Interviewer: A phenylalanine sits on a helix at the heart of this site, on a DUF3077 domain-containing protein from Pseudomonas. The binder is a nanobody, numbered sequentially along its chain.

The target sequence is MYSQPRHYPPGASKRFALEQNQRLFDKAFALQHAAYEMLERSDLDAETFSHYQALKTKAHNQAREAIEHLQLVDRDIA

The starting nanobody is QVQLVESGGGLVQAGGSLRLSCAASGRTLSNRDLGWFRQAPGKEREIVGAISRNDVFIYYADSVRGRVTISRDYAQNTVYLQMNSLKPEDTAVYYCAAPASSGGLLAIFFGEADYWGQGTQVTVSS

Folding the sequences together gives this model.
């Protein structure tokens, strides 16, 4: 097995990777939206707030994964 | 310190187009990620899209994908949001935002960018 390149090659591979990254961020925003919907419930309690925090944590982790993927595509992307 | 100023908002009929501008002063936007956000009355502020510091990655929210384009003009130190096929649902105050030079797309994702413009109103009539 040879080691993987530090970033994607230019051209069609890079475009595909960036399109996949769009999907990763879409997932992160969907999780964030679900979390906000929990906060807007009139019946907030400790359990509902705990579910909100879990969803926020999932959204944060999904966004971090998307950024890590971008860095494989282009090191200059923060 | 970066100061961001949005412009280009206004009243437009459904189906129309507008181009918003985010101009920076003080420091260049050339090495910064930048996000566009909007907030309609009574709703949470939401991302519209974002552009990475080297223009390699551009994100568009699902609700506007296919109808908006983000671009950067390095000479004018300006980022644009071109909006086409506008709908009444696009009525909102639109903001641009940028992280500090040490920050990045994560800050934009969470709406925690360090610098925010004052906003420009877009009103789409049916």
């Amino acid at each position: 097995m040879y080691s993987q390149p530090r970033h994607y090659p230019p051209g069609a591979s890079k475009r595909f990777a960036l399109e996949q990254n769009q999907r990763l961020f879409d997932k992160a925003f969907a999780l964030q939206h679900a979390a906000y919907e929990m906060l807007e419930r009139s019946d907030l309690d400790a359990e509902t707030f705990s579910h909100y925090q879990a969803l926020k944590t999932k959204a944060h982790n999904q966004a971090r994964e998307a950024i890590e993927h971008l860095q494989l595509v282009d090191r200059d992307i923060a | 310190q970066v100061q961001l100023v949005e412009s280009g908002g206004g009243l437009v009929q459904a189906g129309g187009s507008l181009r918003l501008s985010c101009a920076a002063s003080g420091r260049t936007l050339s090495n910064r990620d930048l996000g566009w956000f909007r907030q309609a009355p009574g709703k949470e502020r939401e991302i519209v899209g974002a552009i990475s510091r080297n223009d390699v990655f551009i994100y568009y929210a699902d609700s506007v994908r296919g109808r908006v384009t983000i671009s950067r003009d390095y000479a004018q130190n300006t980022v644009y949001l071109q909006m086409n096929s506008l709908k009444p649902e696009d009525t909102a105050v639109y903001y641009c935002a940028a992280p500090a030079s040490s920050g990045g797309l994560l800050a934009i994702f969470f709406g925690e960018a360090d610098y925010w413009g004052q906003g420009t109103q877009v009103t789409v009539s049916s």

How should we read what happens around that residue, the target's Phe25?

Designer: All structures and binding effects here come from computation, not measurement. Each trial is compared with the current lead, initially the starting nanobody. Edited residues are the binder's, and the residues they contact are the target's.

Interviewer: The first trial combines Ser52 to Thr, Val56 to Thr, Tyr59 to Leu and Phe109 to Leu. What do the originals touch?

Designer: In CDR2, Ser52 meets Ile77, Val56 meets Leu18, Asp74 and Ile77, and Tyr59 covers Gln22, Phe25 and Phe29 while hydrogen-bonding to Asp26. Phe109, in CDR3, contacts Ala28, Phe29 and Ala63. The predicted effect is negative, with no reliable pose. Losing two aromatic rings may matter, but the edits cannot be separated.

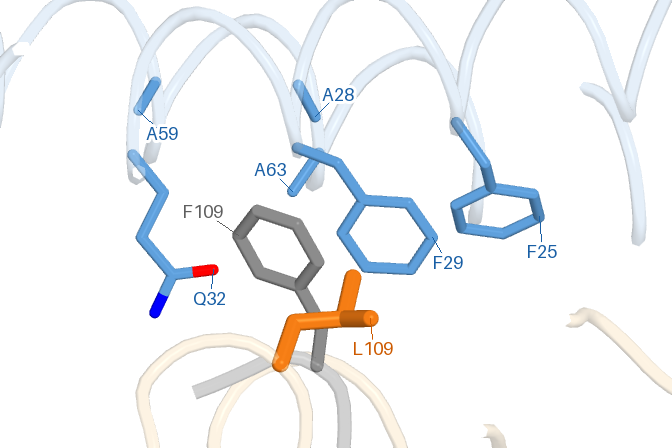
Phe109 to Leu near the target's Phe25, Phe29 and Ala63, with the old side chain gray, the new orange and target residues blue. Dashes in these pictures mark polar contacts in a single prediction; some don't hold up in repeat predictions, and the text doesn't count them.

Interviewer: What about Ser52 to Asp alone, against Ile77?

Designer: The predicted effect is negative, and the binder finds no dependable position. A carboxylate probably pays to shed water beside a hydrocarbon side chain that offers nothing back.

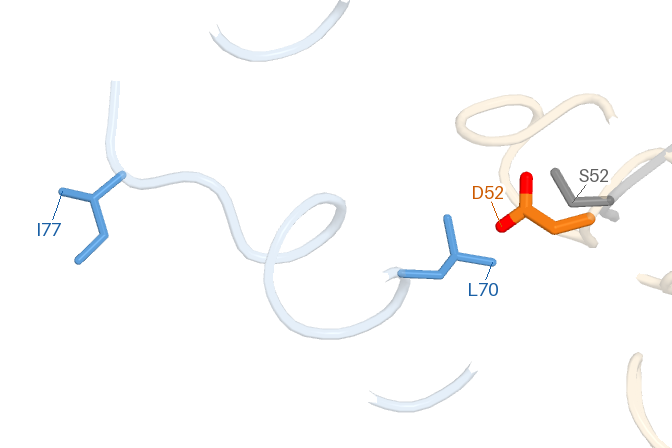
Ser52 to Asp beside the target's Leu70 and Ile77.

Interviewer: And Asp33 to Ala with Phe57 to Tyr?

Designer: Asp33, in CDR1, grazes Ala78, while Phe57, in CDR2, rests on Leu18, Asn21, Phe25 and Leu70. The predicted effect is positive, making this the current lead. Ala33 has no stable contact. Tyr57 keeps the ring's partners, adds Ile77, and hydrogen-bonds to Asn21 and Gln22. A hydroxyl plausibly suits this polar-edged hydrophobic patch, though either edit could contribute.

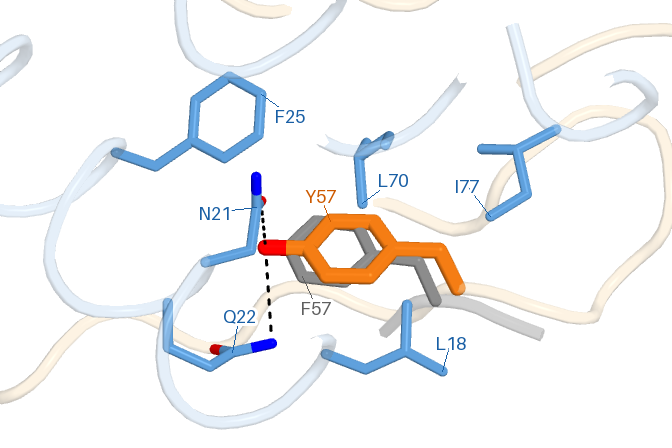
Phe57 to Tyr among the target's Leu18, Asn21, Gln22, Phe25, Leu70 and Ile77.

Interviewer: Next come Val56 to Asn, Leu106 to Glu, Ile108 to Val and Phe110 to Leu.

Designer: Val56 touches Asp74 and Ile77. In CDR3, Leu106 lies on Ala63 and Ile67, Ile108 has no regular partner, and Phe110 meets His60 and Ala63. Together their predicted effect is positive, and all four enter the current lead. Glu106 forms a salt bridge with Arg64 while still touching Ile67. Leu110 keeps His60, Asn56 makes only light contacts, and Val108 stays clear. The charge pair is a likely contributor, though not isolated.

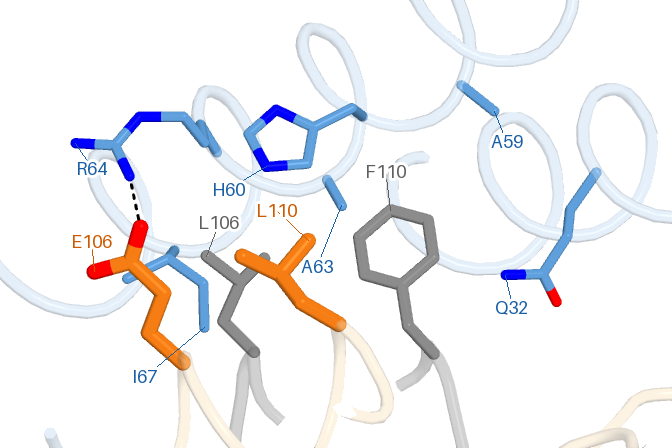
Leu106 to Glu and Phe110 to Leu near the target's His60, Arg64 and Ile67.

Interviewer: How about Asn56 to Ser, Tyr59 to Arg, Gly103 to Lys and Leu105 to Met?

Designer: Asn56 brushes Leu18, Asp74 and Ile77, and Tyr59 spans Gln22 to Phe29. In CDR3, Gly103 skims Ala78 and Leu105 rests on it. The predicted effect is strongly negative, and no pose is trustworthy. Arginine could in principle pair with Asp26, but may replace a ring poorly over two phenylalanines. The other edits could also be responsible.

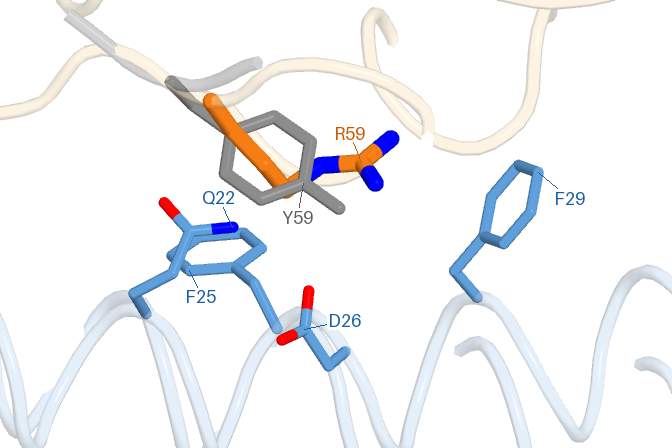
Tyr59 to Arg facing the target's Gln22, Phe25, Asp26 and Phe29.

Interviewer: Phe109 now sits against Phe25, Phe29 and Ile67, and Leu110 against His60. What of Phe109 to Met with Leu110 to Gln?

Designer: The pair has a large negative predicted effect, leaving the placement uncertain. Trading a flat ring for a flexible chain, and leucine for a polar amide, probably weakens the hydrophobic face of CDR3.

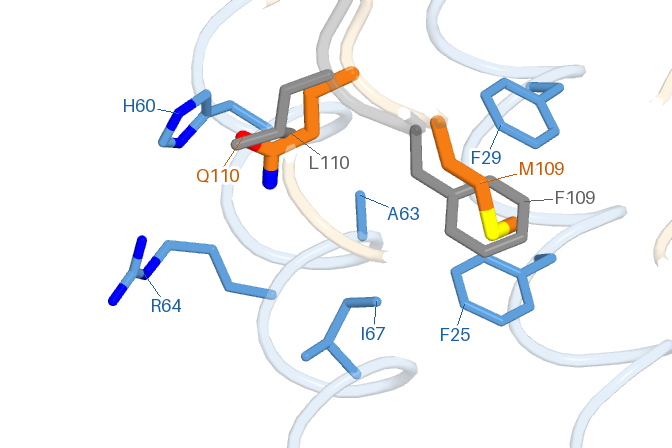
Phe109 to Met and Leu110 to Gln, superimposed on the earlier pose near the target's Phe25, Phe29, His60 and Ile67.

Interviewer: Tyr57 contacts Leu18, Phe25, Leu70 and Ile77 and bonds to Asn21. What does Tyr57 to Ile do?

Designer: Its predicted effect is strongly negative. The binder shifts, Ile57 touches only Leu70 and Gln71, and the binder's Tyr59 loses its bond to Asp26. A short, branched side chain seems unable to span the patch as a ring does.

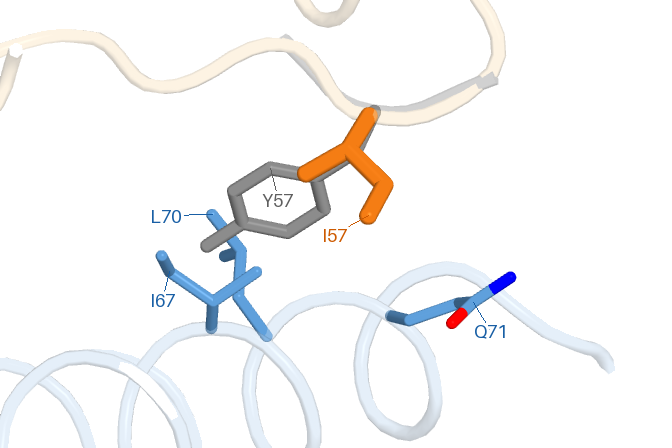
Tyr57 to Ile, with the designs superimposed beside the target's Ile67, Leu70 and Gln71.

Interviewer: And Gly103 to Leu with Phe109 to Trp?

Designer: Gly103 only skims Ala78, whereas Phe109 nestles among Phe25, Phe29 and Ile67. The predicted effect is heavily negative, without a credible pose. Both edits add bulk, so crowding is possible, as is lost loop flexibility at the glycine.

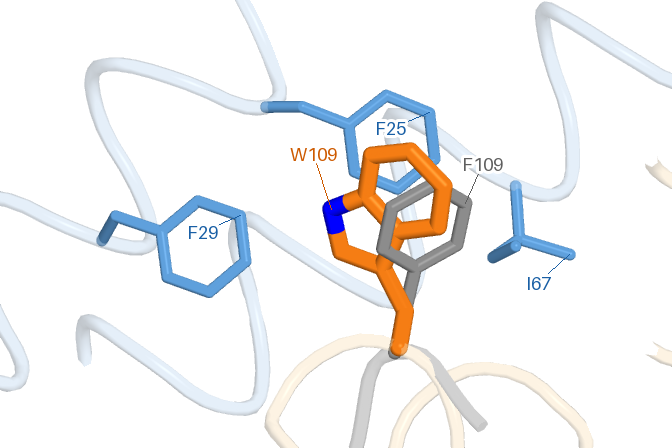
Phe109 to Trp among the target's Phe25, Phe29 and Ile67.

Interviewer: What about Arg32 to Tyr, at a CDR1 position with no lasting target contact?

Designer: Here the predicted effect is positive, and it becomes the current lead. Tyr32 has no lasting contact either, so the interface does not explain the gain.

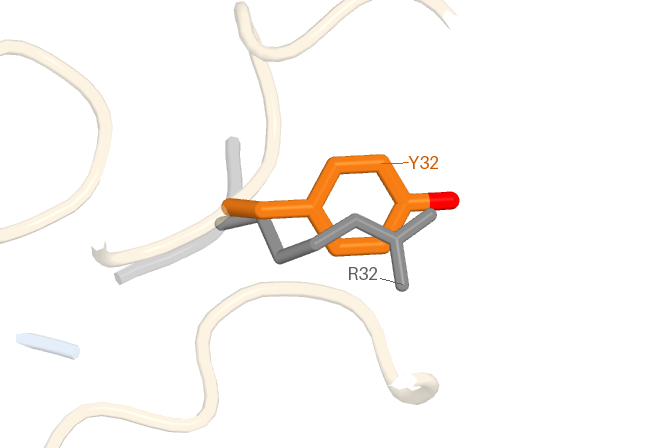
Arg32 to Tyr, with no target residue close enough to draw.

Interviewer: Then Asn31 to Asp, Ser52 to Ala, Ser102 to Phe and Gly103 to Ser?

Designer: Asn31 and Ser102 have no steady partners. Ser52 brushes Ile77 and Ala78, and Gly103 brushes Ala78. The set has a positive predicted effect and passes into the current lead. Asp31 stays clear, Ala52 and Ser103 keep those light contacts, and Phe102 just reaches Ala78. The binder's Tyr57 bonds to Asn21 but leaves Phe25. Alanine may suit the nonpolar neighbors, though this trial cannot apportion credit.

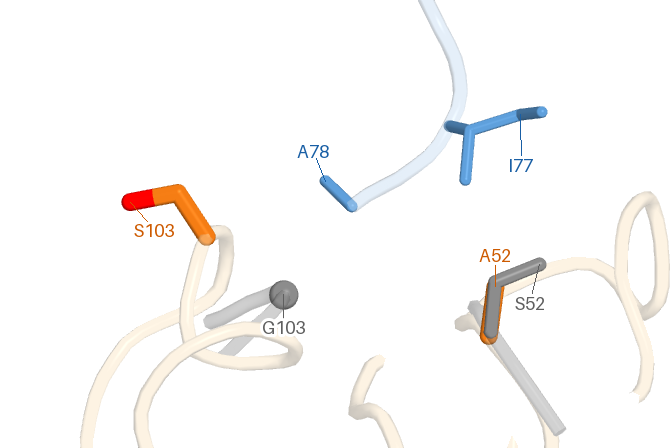
Ser52 to Ala and Gly103 to Ser beside the target's Ile77 and Ala78.

Interviewer: Consider Tyr59 to Phe, Glu106 to Arg, Phe109 to Met and Leu110 to Ile.

Designer: Tyr59 bonds to Asp26, Glu106 pairs with Arg64, Phe109 lies against Phe25, Phe29 and Ile67, and Leu110 touches His60 and Ile67. The predicted effect is sharply negative, and no convincing pose emerges. The edits remove a hydroxyl, remove a ring and put a positive charge where it would face Arg64. Any of these might hurt.

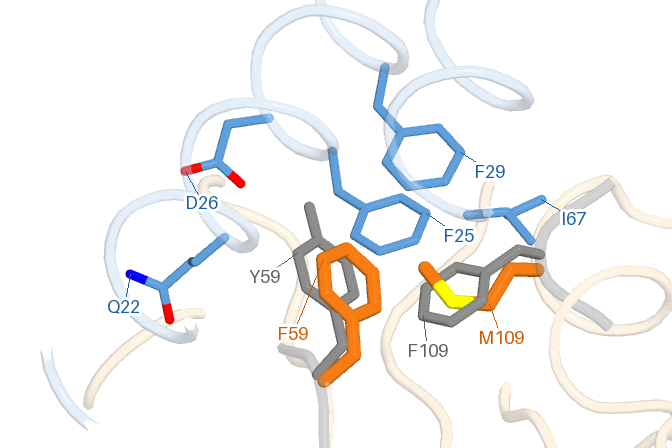
Tyr59 to Phe and Phe109 to Met, superimposed on the earlier pose near the target's Phe25, Asp26, Phe29 and Ile67.

Interviewer: What happens with Arg53 to Met and Glu112 to Asp?

Designer: Arg53, in CDR2, rests on Ala78, and their backbones share a hydrogen bond. Glu112, in CDR3, grazes His60. A strongly negative effect is predicted. The binder adopts a different pose, with Met53 lacking steady contact and Asp112 bonding to Gln32 and His60. Those bonds apparently do not make up for the original arrangement.

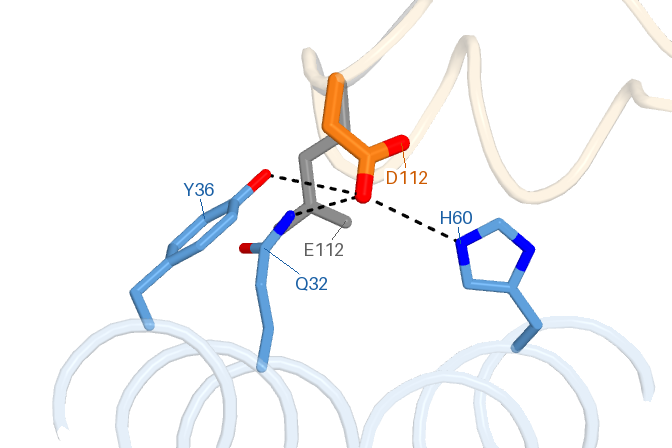
Glu112 to Asp, with the designs superimposed near the target's Gln32, Tyr36 and His60.

Interviewer: And Tyr57 to Leu, where the tyrosine holds Leu18, Asn21, Leu70 and Ile77?

Designer: The predicted effect is negative by a wide margin. The pose shifts, leaving Leu57 on Leu70 and Gln71. The binder's Arg53 and Asn56 lose their bonds to the backbone of Ala78 and Asp76. As with isoleucine, hydrophobicity without the ring's reach seems insufficient.

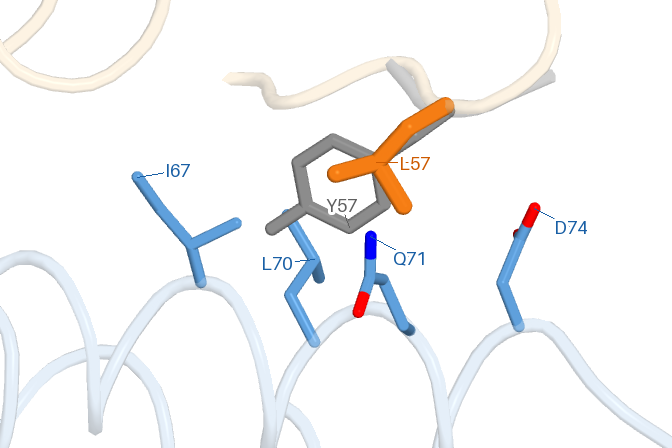
Tyr57 to Leu, with the designs superimposed beside the target's Ile67, Leu70, Gln71 and Asp74.

Interviewer: How does Tyr57 to Thr fare with Leu110 to Val?

Designer: Tyr57 starts from the same patch, and Leu110 from His60 and Ile67. Again the predicted effect is strongly negative. The binder slides, with Thr57 touching Leu70 and bonding to Gln71, and Val110 moving to Ala28, Phe29 and Gln32. A hydroxyl on so short a side chain probably cannot stand in for tyrosine, though valine may contribute.

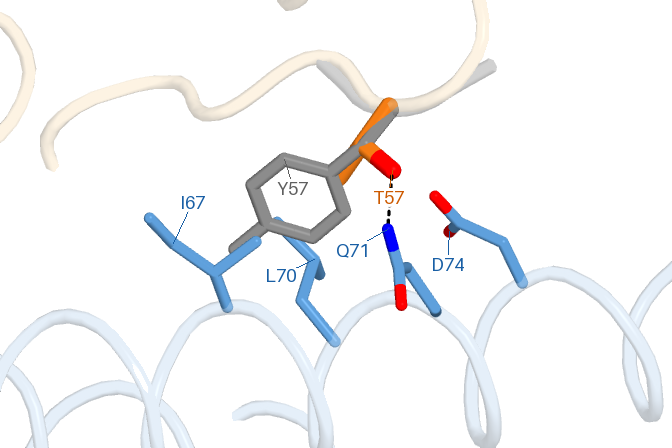
Tyr57 to Thr, with the designs superimposed near the target's Leu70, Gln71 and Asp74.

Interviewer: Ala52 lightly touches Ile77 and Ala78. What does Ala52 to Ser do?

Designer: This reversal has a negative predicted effect. Ser52 brushes only Ile77, and the binder's Arg53 and Asn56 lose their bonds to the target backbone. That isolates a preference for alanine, perhaps because a small nonpolar group lets CDR2 settle against the target's terminal loop.

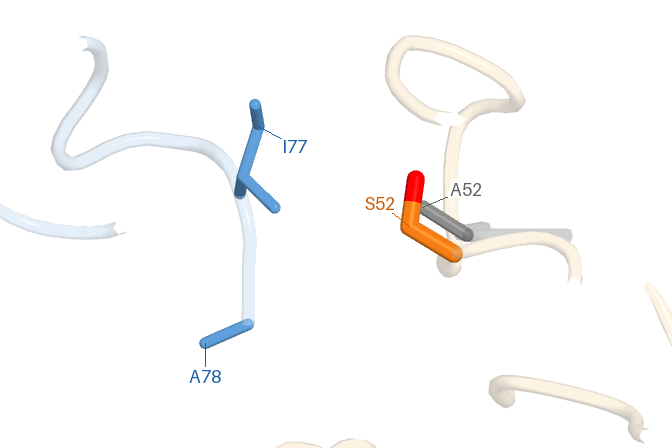
Ala52 to Ser beside the target's Ile77 and Ala78.

Interviewer: And Asn56 to Ser with Phe109 to Leu?

Designer: Asn56 rests on Ile77 and bonds to the Asp76 backbone, while Phe109 contacts Phe25, Phe29 and Ile67. The predicted effect comes out negative. Ser56 merely grazes Ile77, and Leu109 keeps only Phe25. The binder's Ser103 gains a bond to the Ala78 backbone as Arg53 loses one. Both replacements seem too small to keep their predecessors' contacts.

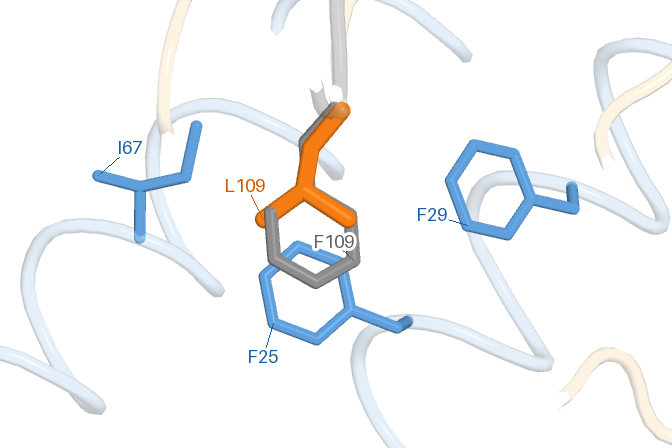
Phe109 to Leu among the target's Phe25, Phe29 and Ile67.

Interviewer: What about Ala52 to Val, Tyr57 to Asp, Leu105 to Gly and Leu110 to Asn?

Designer: Ala52 and Leu105 touch the terminal loop, Tyr57 covers the Leu18 and Leu70 patch, and Leu110 meets His60 and Ile67. The predicted effect is severely negative, with no reliable placement. Much nonpolar surface disappears and a charge is aimed at leucines, so several causes are plausible.

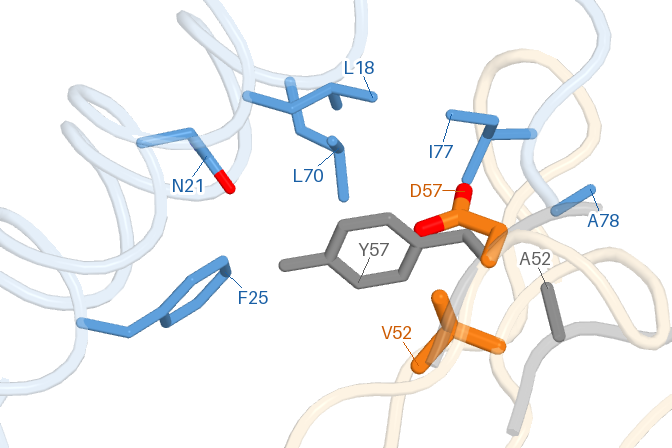
Tyr57 to Asp and Ala52 to Val, superimposed on the earlier pose near the target's Leu18, Leu70, Ile77 and Ala78.

Interviewer: And Ala33 to Pro with Tyr59 to Gly?

Designer: Ala33 skims Ala78, and Tyr59 covers Gln22, Phe25 and Phe29 and bonds to Asp26. The prediction is a large negative effect. The pose shifts, Pro33 has no steady contact, and Gly59 only brushes Gln22 and Phe29. Removing the ring likely uncovers the target's aromatic patch, while proline could distort CDR1.

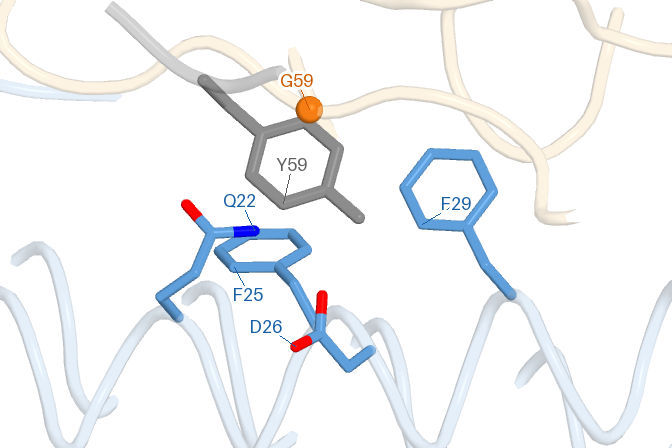
Tyr59 to Gly facing the target's Gln22, Phe25, Asp26 and Phe29.

Interviewer: Which design comes out best overall?

Designer: The current lead, from the tenth trial. It carries Asp31, Tyr32, Ala33, Ala52, Asn56, Tyr57, Phe102, Ser103, Glu106, Val108 and Leu110. Its predicted binding is far better than the start's, with a confidently modelled interface.

Its sequence is QVQLVESGGGLVQAGGSLRLSCAASGRTLSDYALGWFRQAPGKEREIVGAIARNDNYIYYADSVRGRVTISRDYAQNTVYLQMNSLKPEDTAVYYCAAPASFSGLEAVFLGEADYWGQGTQVTVSS

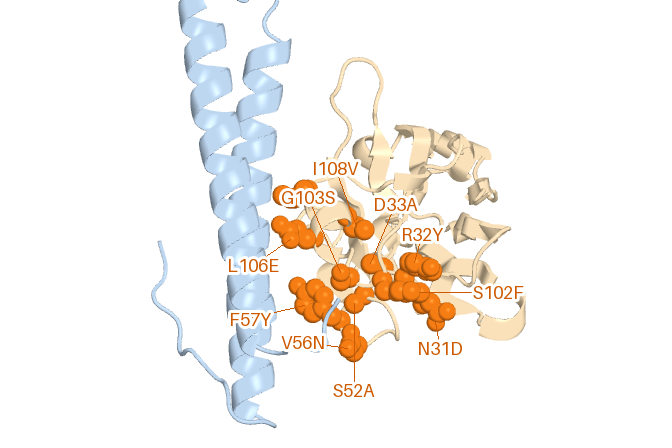
The final complex, with the target pale blue, the binder pale orange and side chains that differ from the start as orange spheres.

Interviewer: So what does this target want from a binder?

Designer: The predictions favor three aromatic binder residues. Tyr57 covers Leu18, Leu70 and Ile77 and bonds to Asn21. Tyr59 and Phe109 share Phe25 and Phe29, with the tyrosine bonding to Asp26. The evidence is cleanest at 57, since 59 and 109 change only alongside other edits.

Around that core they favor alanine at binder position 52, with Arg53 and Asn56 bonding to the backbone of the target's terminal loop, and leucines at 105 and 110 on Ala78 and His60. Charges fit at the rim, where the binder's Glu106, Arg65 and Lys43 pair with the target's Arg64, Asp26 and Glu40, although no trial isolates those pairs.

They disfavor short or aliphatic side chains at 57 and serine or aspartate at 52. Every variant that replaces Tyr59 or Phe109 also fares worse, even with another aromatic residue, so those two are best kept.